# A helical minibinder against a Roseateles ASCH domain protein

The starting design is a 66-residue minibinder that lies against an ASCH domain-containing protein from Roseateles, mainly through its first helix.

Target: MRTLSIRQPWAWLIAQGHKTIENRDWSTGYRGEFLIHAGAGIVQRDYREIAAHLDAELGILVPPFTDLDRVPRGGIVGVATLTGIVTESDDPFFQGPFGWKLANATPLHFIAAKGQLGWFDHPRPAALKEAA

Starting design: STARERELLRQLAVNAKKSLNLIQRYFDRKAKTRDGKLAERQKKEFDRKYAALTAEKKRLQALLAQ

Binder K17 and N21 hydrogen-bond to the backbone of the target's S89–Q95 loop. Binder L20, I23, F27 and K30 follow the target helix spanning D46 to L58, while Q24 meets target W10 and D28 pairs with target R7. From the binder's second helix, Y50 and K57 reach target E57.

All structures and binding effects here are computed, not measured. Edits always name binder residues, and each variant is compared with the working design, the best so far.

## The middle of the first helix

Following Q24G+D28E, the complex shows improved predicted binding. Glycine nearly gives up the contact with target W10, E28 keeps the salt bridge to target R7, and binder R25 gains a hydrogen bond to the backbone of target Q95. Neither edit can be credited alone, and both enter the working design.

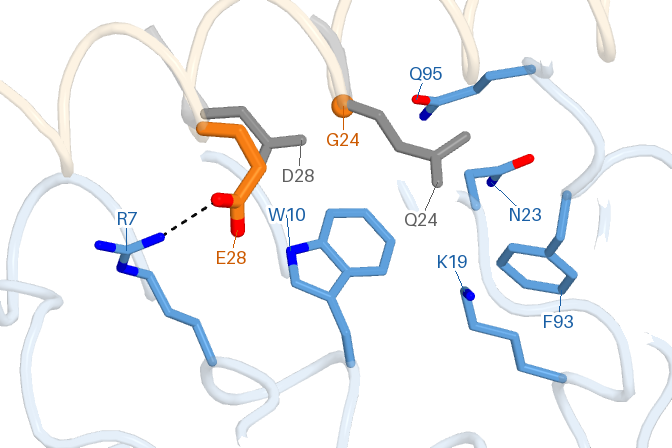
Q24G+D28E near target R7, W10 and Q95, with old side chains gray, new ones orange and target residues blue. In every panel, a dashed line is a polar contact in that particular model; a bond that most other predictions lack is treated as absent in the text.

One would expect R25E+K30R+A31E to bind far more weakly. E25 loses the bond to target Q95, although R30 still pairs with target D46 and E31 still touches target R7. The added negative charge may suit this largely acidic surface poorly.

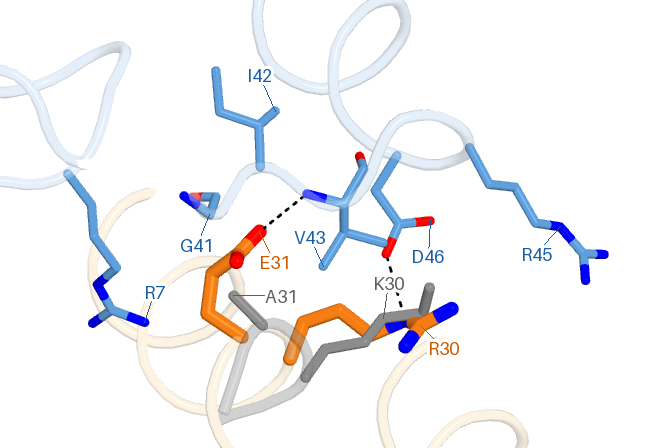
K30R and A31E near target R7, R45 and D46.

The L20S+R25H+E28W change greatly hurts predicted binding, and no reliable bound arrangement emerges. It replaces a leucine resting on target E57, L58 and P92, along with the partners of target Q95 and R7. Which loss matters is uncertain.

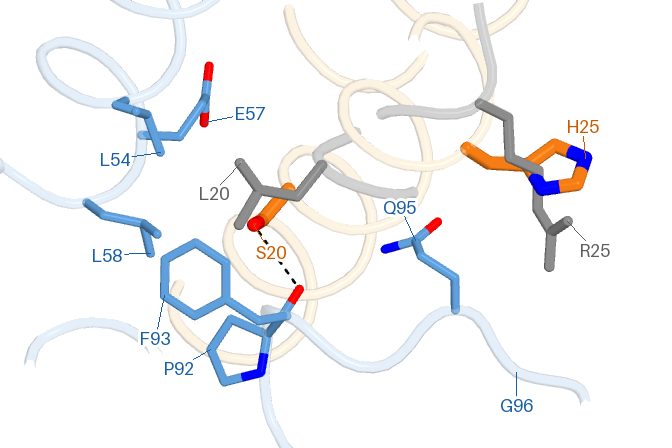
L20S and R25H near target L58, P92 and Q95.

## Around target L58 and P92

With A16K+E28W, modelled binding is impaired. K16 reaches target L58, but W28 gives up the salt bridge to target R7 without finding a steady partner, and binder R25 loses its bond to target Q95. These losses may outweigh the new contact.

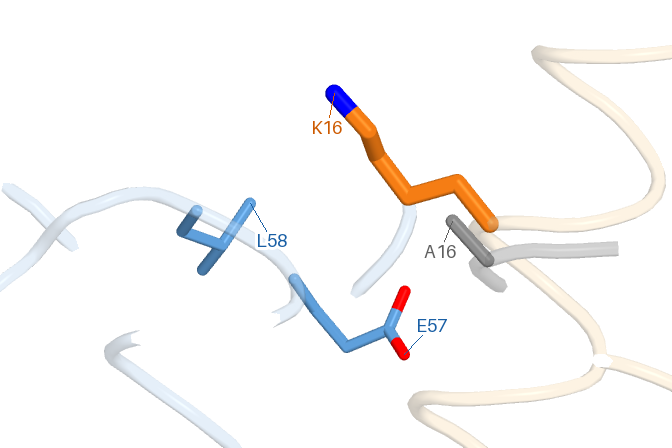
A16K beside target E57 and L58.

L20V is expected to bind more tightly. Valine keeps target L58 and P92 and trades E57 for F93, while binder E28 gains a hydrogen bond to target W10. The shorter, branched side chain probably fits this nonpolar patch better. It joins the working design.

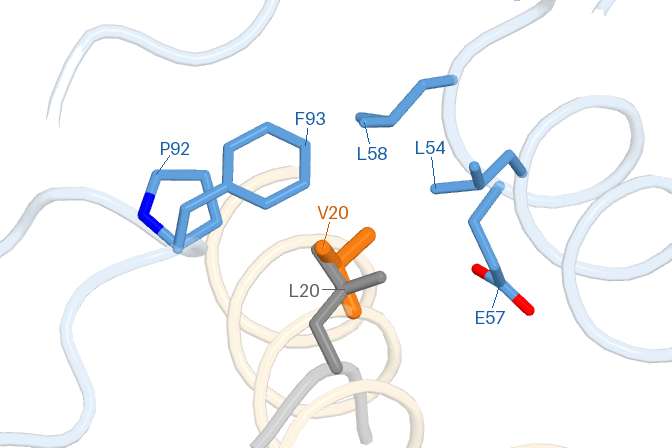
L20V among target E57, L58, P92 and F93.

## Along the groove past target W10

The N21V+F27Y+E28W change is predicted to hurt binding badly. Valine lacks the amide with which N21 bonds to the backbone of target P92 and F94. W28 abandons target R7 and W10 for N23, and binder R25 loses target Q95. New links from Y27 to target E49 and from binder K32 to target D25 apparently cannot compensate.

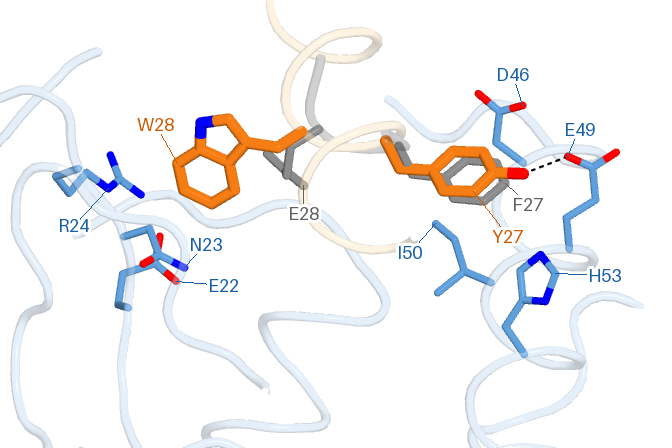
F27Y and E28W near target N23, D46, E49 and I50.

Following E5R+G24M+Q42L, computed binding improves. Methionine lies against target W10 and F93, while positions 5 and 42 make no lasting target contact. Binder K17 gains target F94 and binder F27 gains target H53, though R25 and E28 lose their bonds to target Q95 and R7. A flexible nonpolar chain meeting aromatic rings is a plausible, untested explanation. All three edits carry forward.

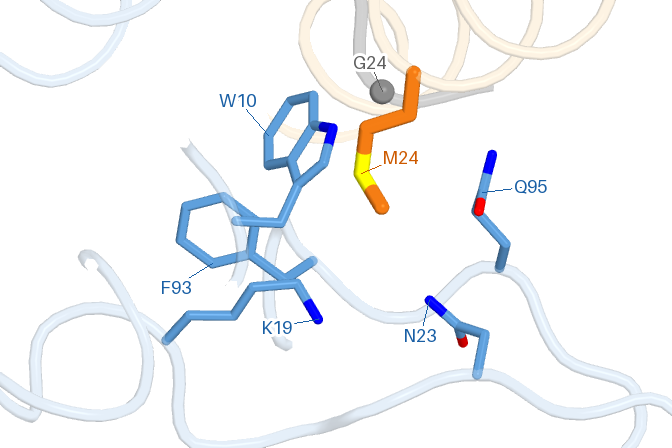
G24M beside target W10 and F93.

One would expect S19D+R25E to bind much more weakly, and the model cannot place it with confidence. Position 19 previously rested on target E57, so aspartate there could be repelled. With no trustworthy structure and a charge reversal at 25 as well, that remains a guess.

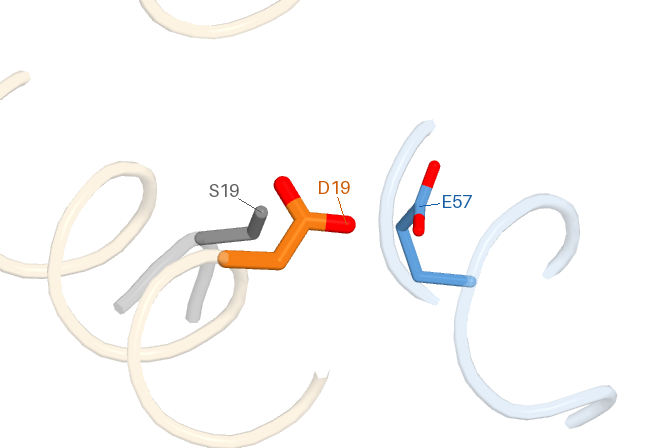
S19D beside target E57.

The K17R+M24Q change hurts predicted binding. R17 bonds to the backbone of target D90 instead of F94. Q24 keeps target W10 and F93 and adds backbone hydrogen bonds, but binder N21 loses target P92 and Q95, and binder F27 loses target H53. The new polar contacts seem a poor exchange.

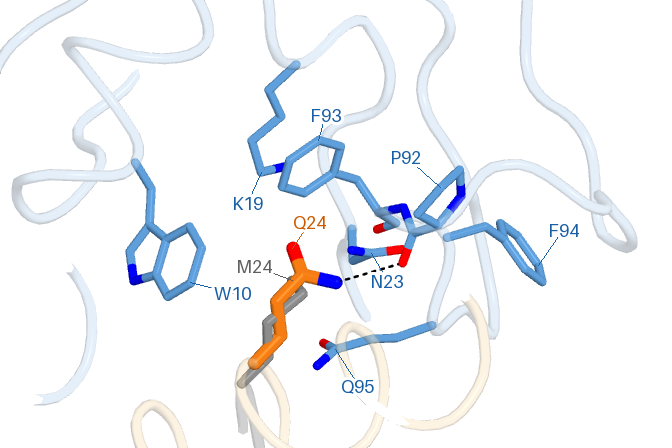
M24Q near target W10, P92, F93 and Q95.

After F27L+E28H, modelled binding is severely impaired. Leucine keeps target I50 and reaches W10, but leaves D46, E49 and H53, and H28 has no stable partner. Binder K17 and N21 also lose bonds to the target loop, despite new polar contacts elsewhere. Since E28 was only grazing target R7, losing the ring is the likelier cause.

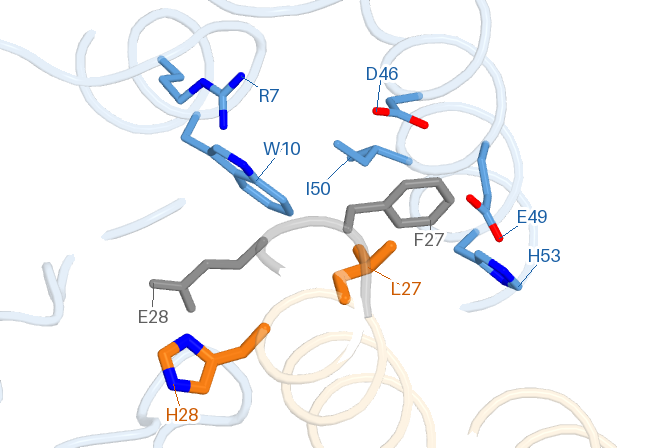
F27L+E28H near target R7, W10, I50 and H53.

## The charged edges

K17M+K30R is expected to bind far more weakly. M17 retains target D90 and P92 but loses D91 and the backbone bond to F94. R30 leaves target D46 and sits near the like-charged target R45. Either disruption could be responsible.

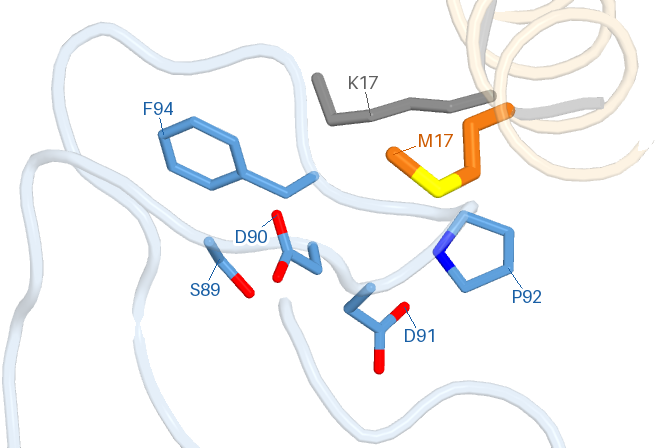
K17M beside target D90, D91, P92 and F94.

The E28D change is roughly neutral for predicted binding. Aspartate restores a salt bridge to target R7, which E28 only brushes, so that pairing seems to add little here. The working design keeps E28.

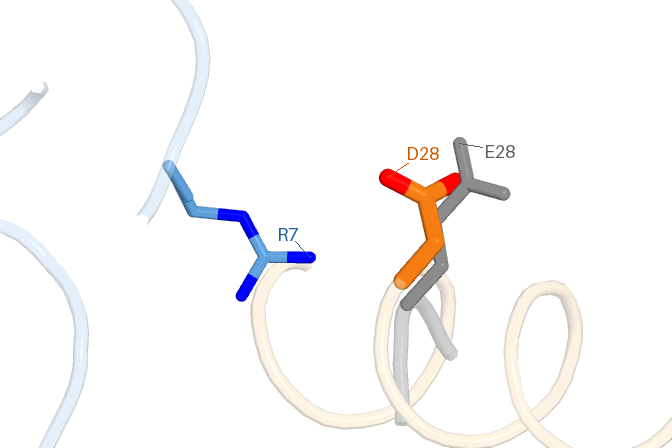
E28D beside target R7.

## The face toward target H53

Following I23L, the complex shows weaker predicted binding. Leucine adds target W10, I50 and L54 to the existing H53 contact, and binder K43 pairs with target E49. However, binder F27 comes off target H53 and binder K17 no longer lies against target F94. The differently branched side chain may disturb its neighbours' fit.

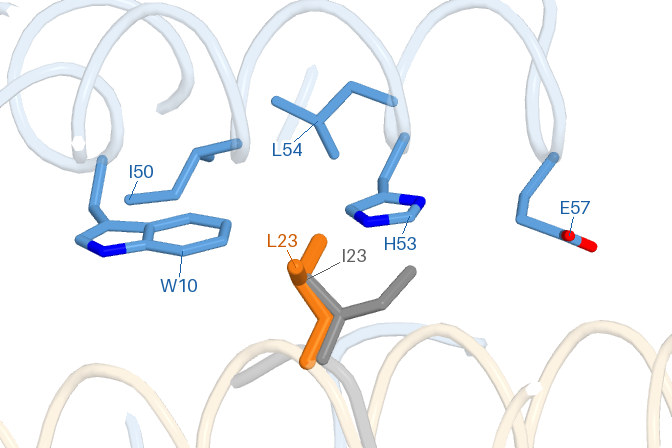
I23L among target W10, I50, H53 and L54.

One would expect S19V+R25Y+Y50W to bind much less tightly. V19 and Y25 have essentially their predecessors' contacts, but W50 lacks the hydroxyl that bonds to target H53 and E57. Binder K17 also loses target D90 and F94, while binder E28 regains target R7 and W10. The missing hydroxyl is a reasonable suspect.

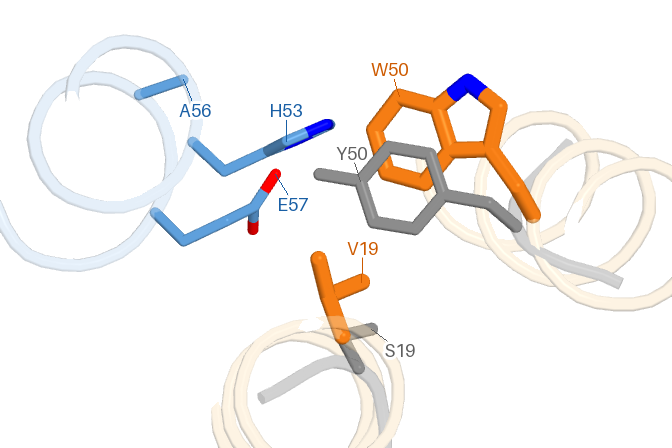
Y50W and S19V near target H53, A56 and E57.

## The N-terminus and the contacts near target D46

The T2S change is about neutral in the prediction. Neither residue holds any steady contact with the target, and only small rearrangements appear at binder K17 and N21. It is not adopted.

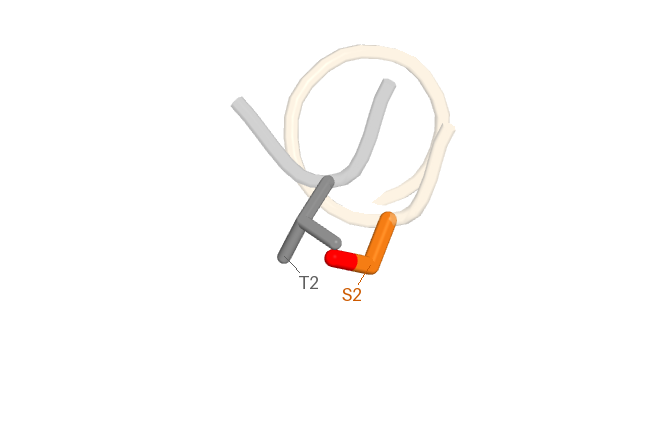
T2S, with no target residue close enough to be drawn.

With T2S+A16R+F27Y, computed binding improves. R16 reaches target L58, and Y27 keeps the ring's contacts with target D46, E49, I50 and H53 while hydrogen-bonding to E49. Since T2S alone is neutral, the gain probably comes from the other edits. F27Y's earlier poor showing may then reflect its companions, N21V and E28W. All three edits enter the working design.

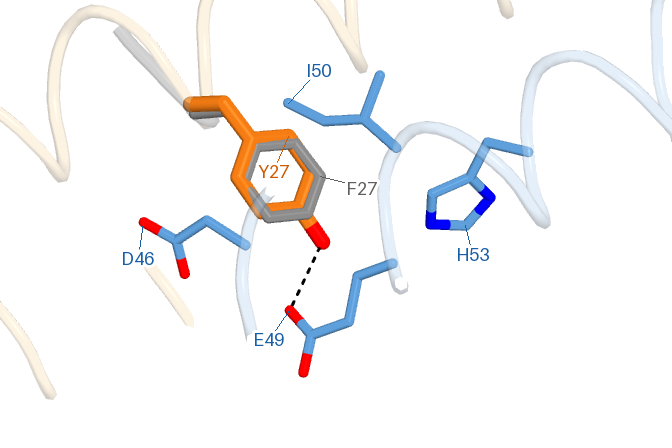
F27Y beside target D46, E49, I50 and H53.

K30M is expected to bind far more weakly. Methionine cannot form the salt bridge to target D46 and only skims V43, R45 and D46. Binder Y27 also loses target D46, and binder K17 shifts its backbone bond from target F94 to S89. This single edit suggests that the lysine anchors this end of the helix, and K30 stays.

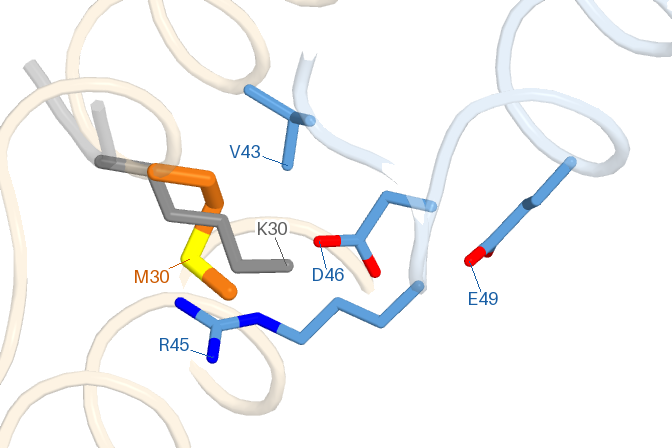
K30M near target V43, R45 and D46.

## What this target wants from a binder

The best design carries T2S+E5R+A16R+L20V+Q24M+F27Y+D28E+Q42L. It is predicted to bind far better than the start, with a confidently modelled interface.

Final design: SSARRRELLRQLAVNRKKSVNLIMRYYERKAKTRDGKLAERLKKEFDRKYAALTAEKKRLQALLAQ

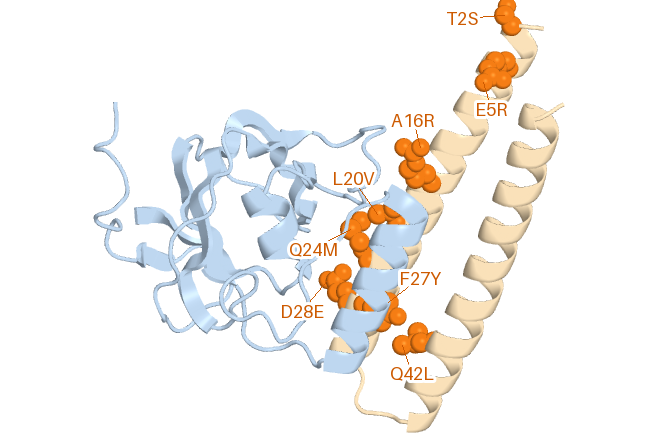
The whole final complex, with the target pale blue, the binder pale orange and side chains that differ from the start as orange spheres.

The predictions favor a closely fitted nonpolar centre on the binder's first helix: valine at 20 against target L58, P92 and F93, isoleucine at 23 against target H53, and methionine at 24 against target W10 and F93. They favor an aromatic ring at 27, where tyrosine can also bond to target E49.

Around this centre they favor polar anchors. Binder K17 and N21 hold the target loop's backbone, K30 pairs with target D46, and Y50 bonds to target H53 and E57. Binder K57 also pairs with target E57 and R16 covers target L58. Support is clearest for V20, I23 and K30, each tested alone, while position 28 accepts either acid.

The predictions disfavor removing the charge at 30 and putting leucine at 23. On the weaker evidence of combined edits, they also disfavor arginine at 30, acids at 19 or 25, tryptophan at 28, and replacing K17, N21, Y50 or the ring at 27. Extra contacts alone do not assure a predicted gain, especially when existing anchors are displaced.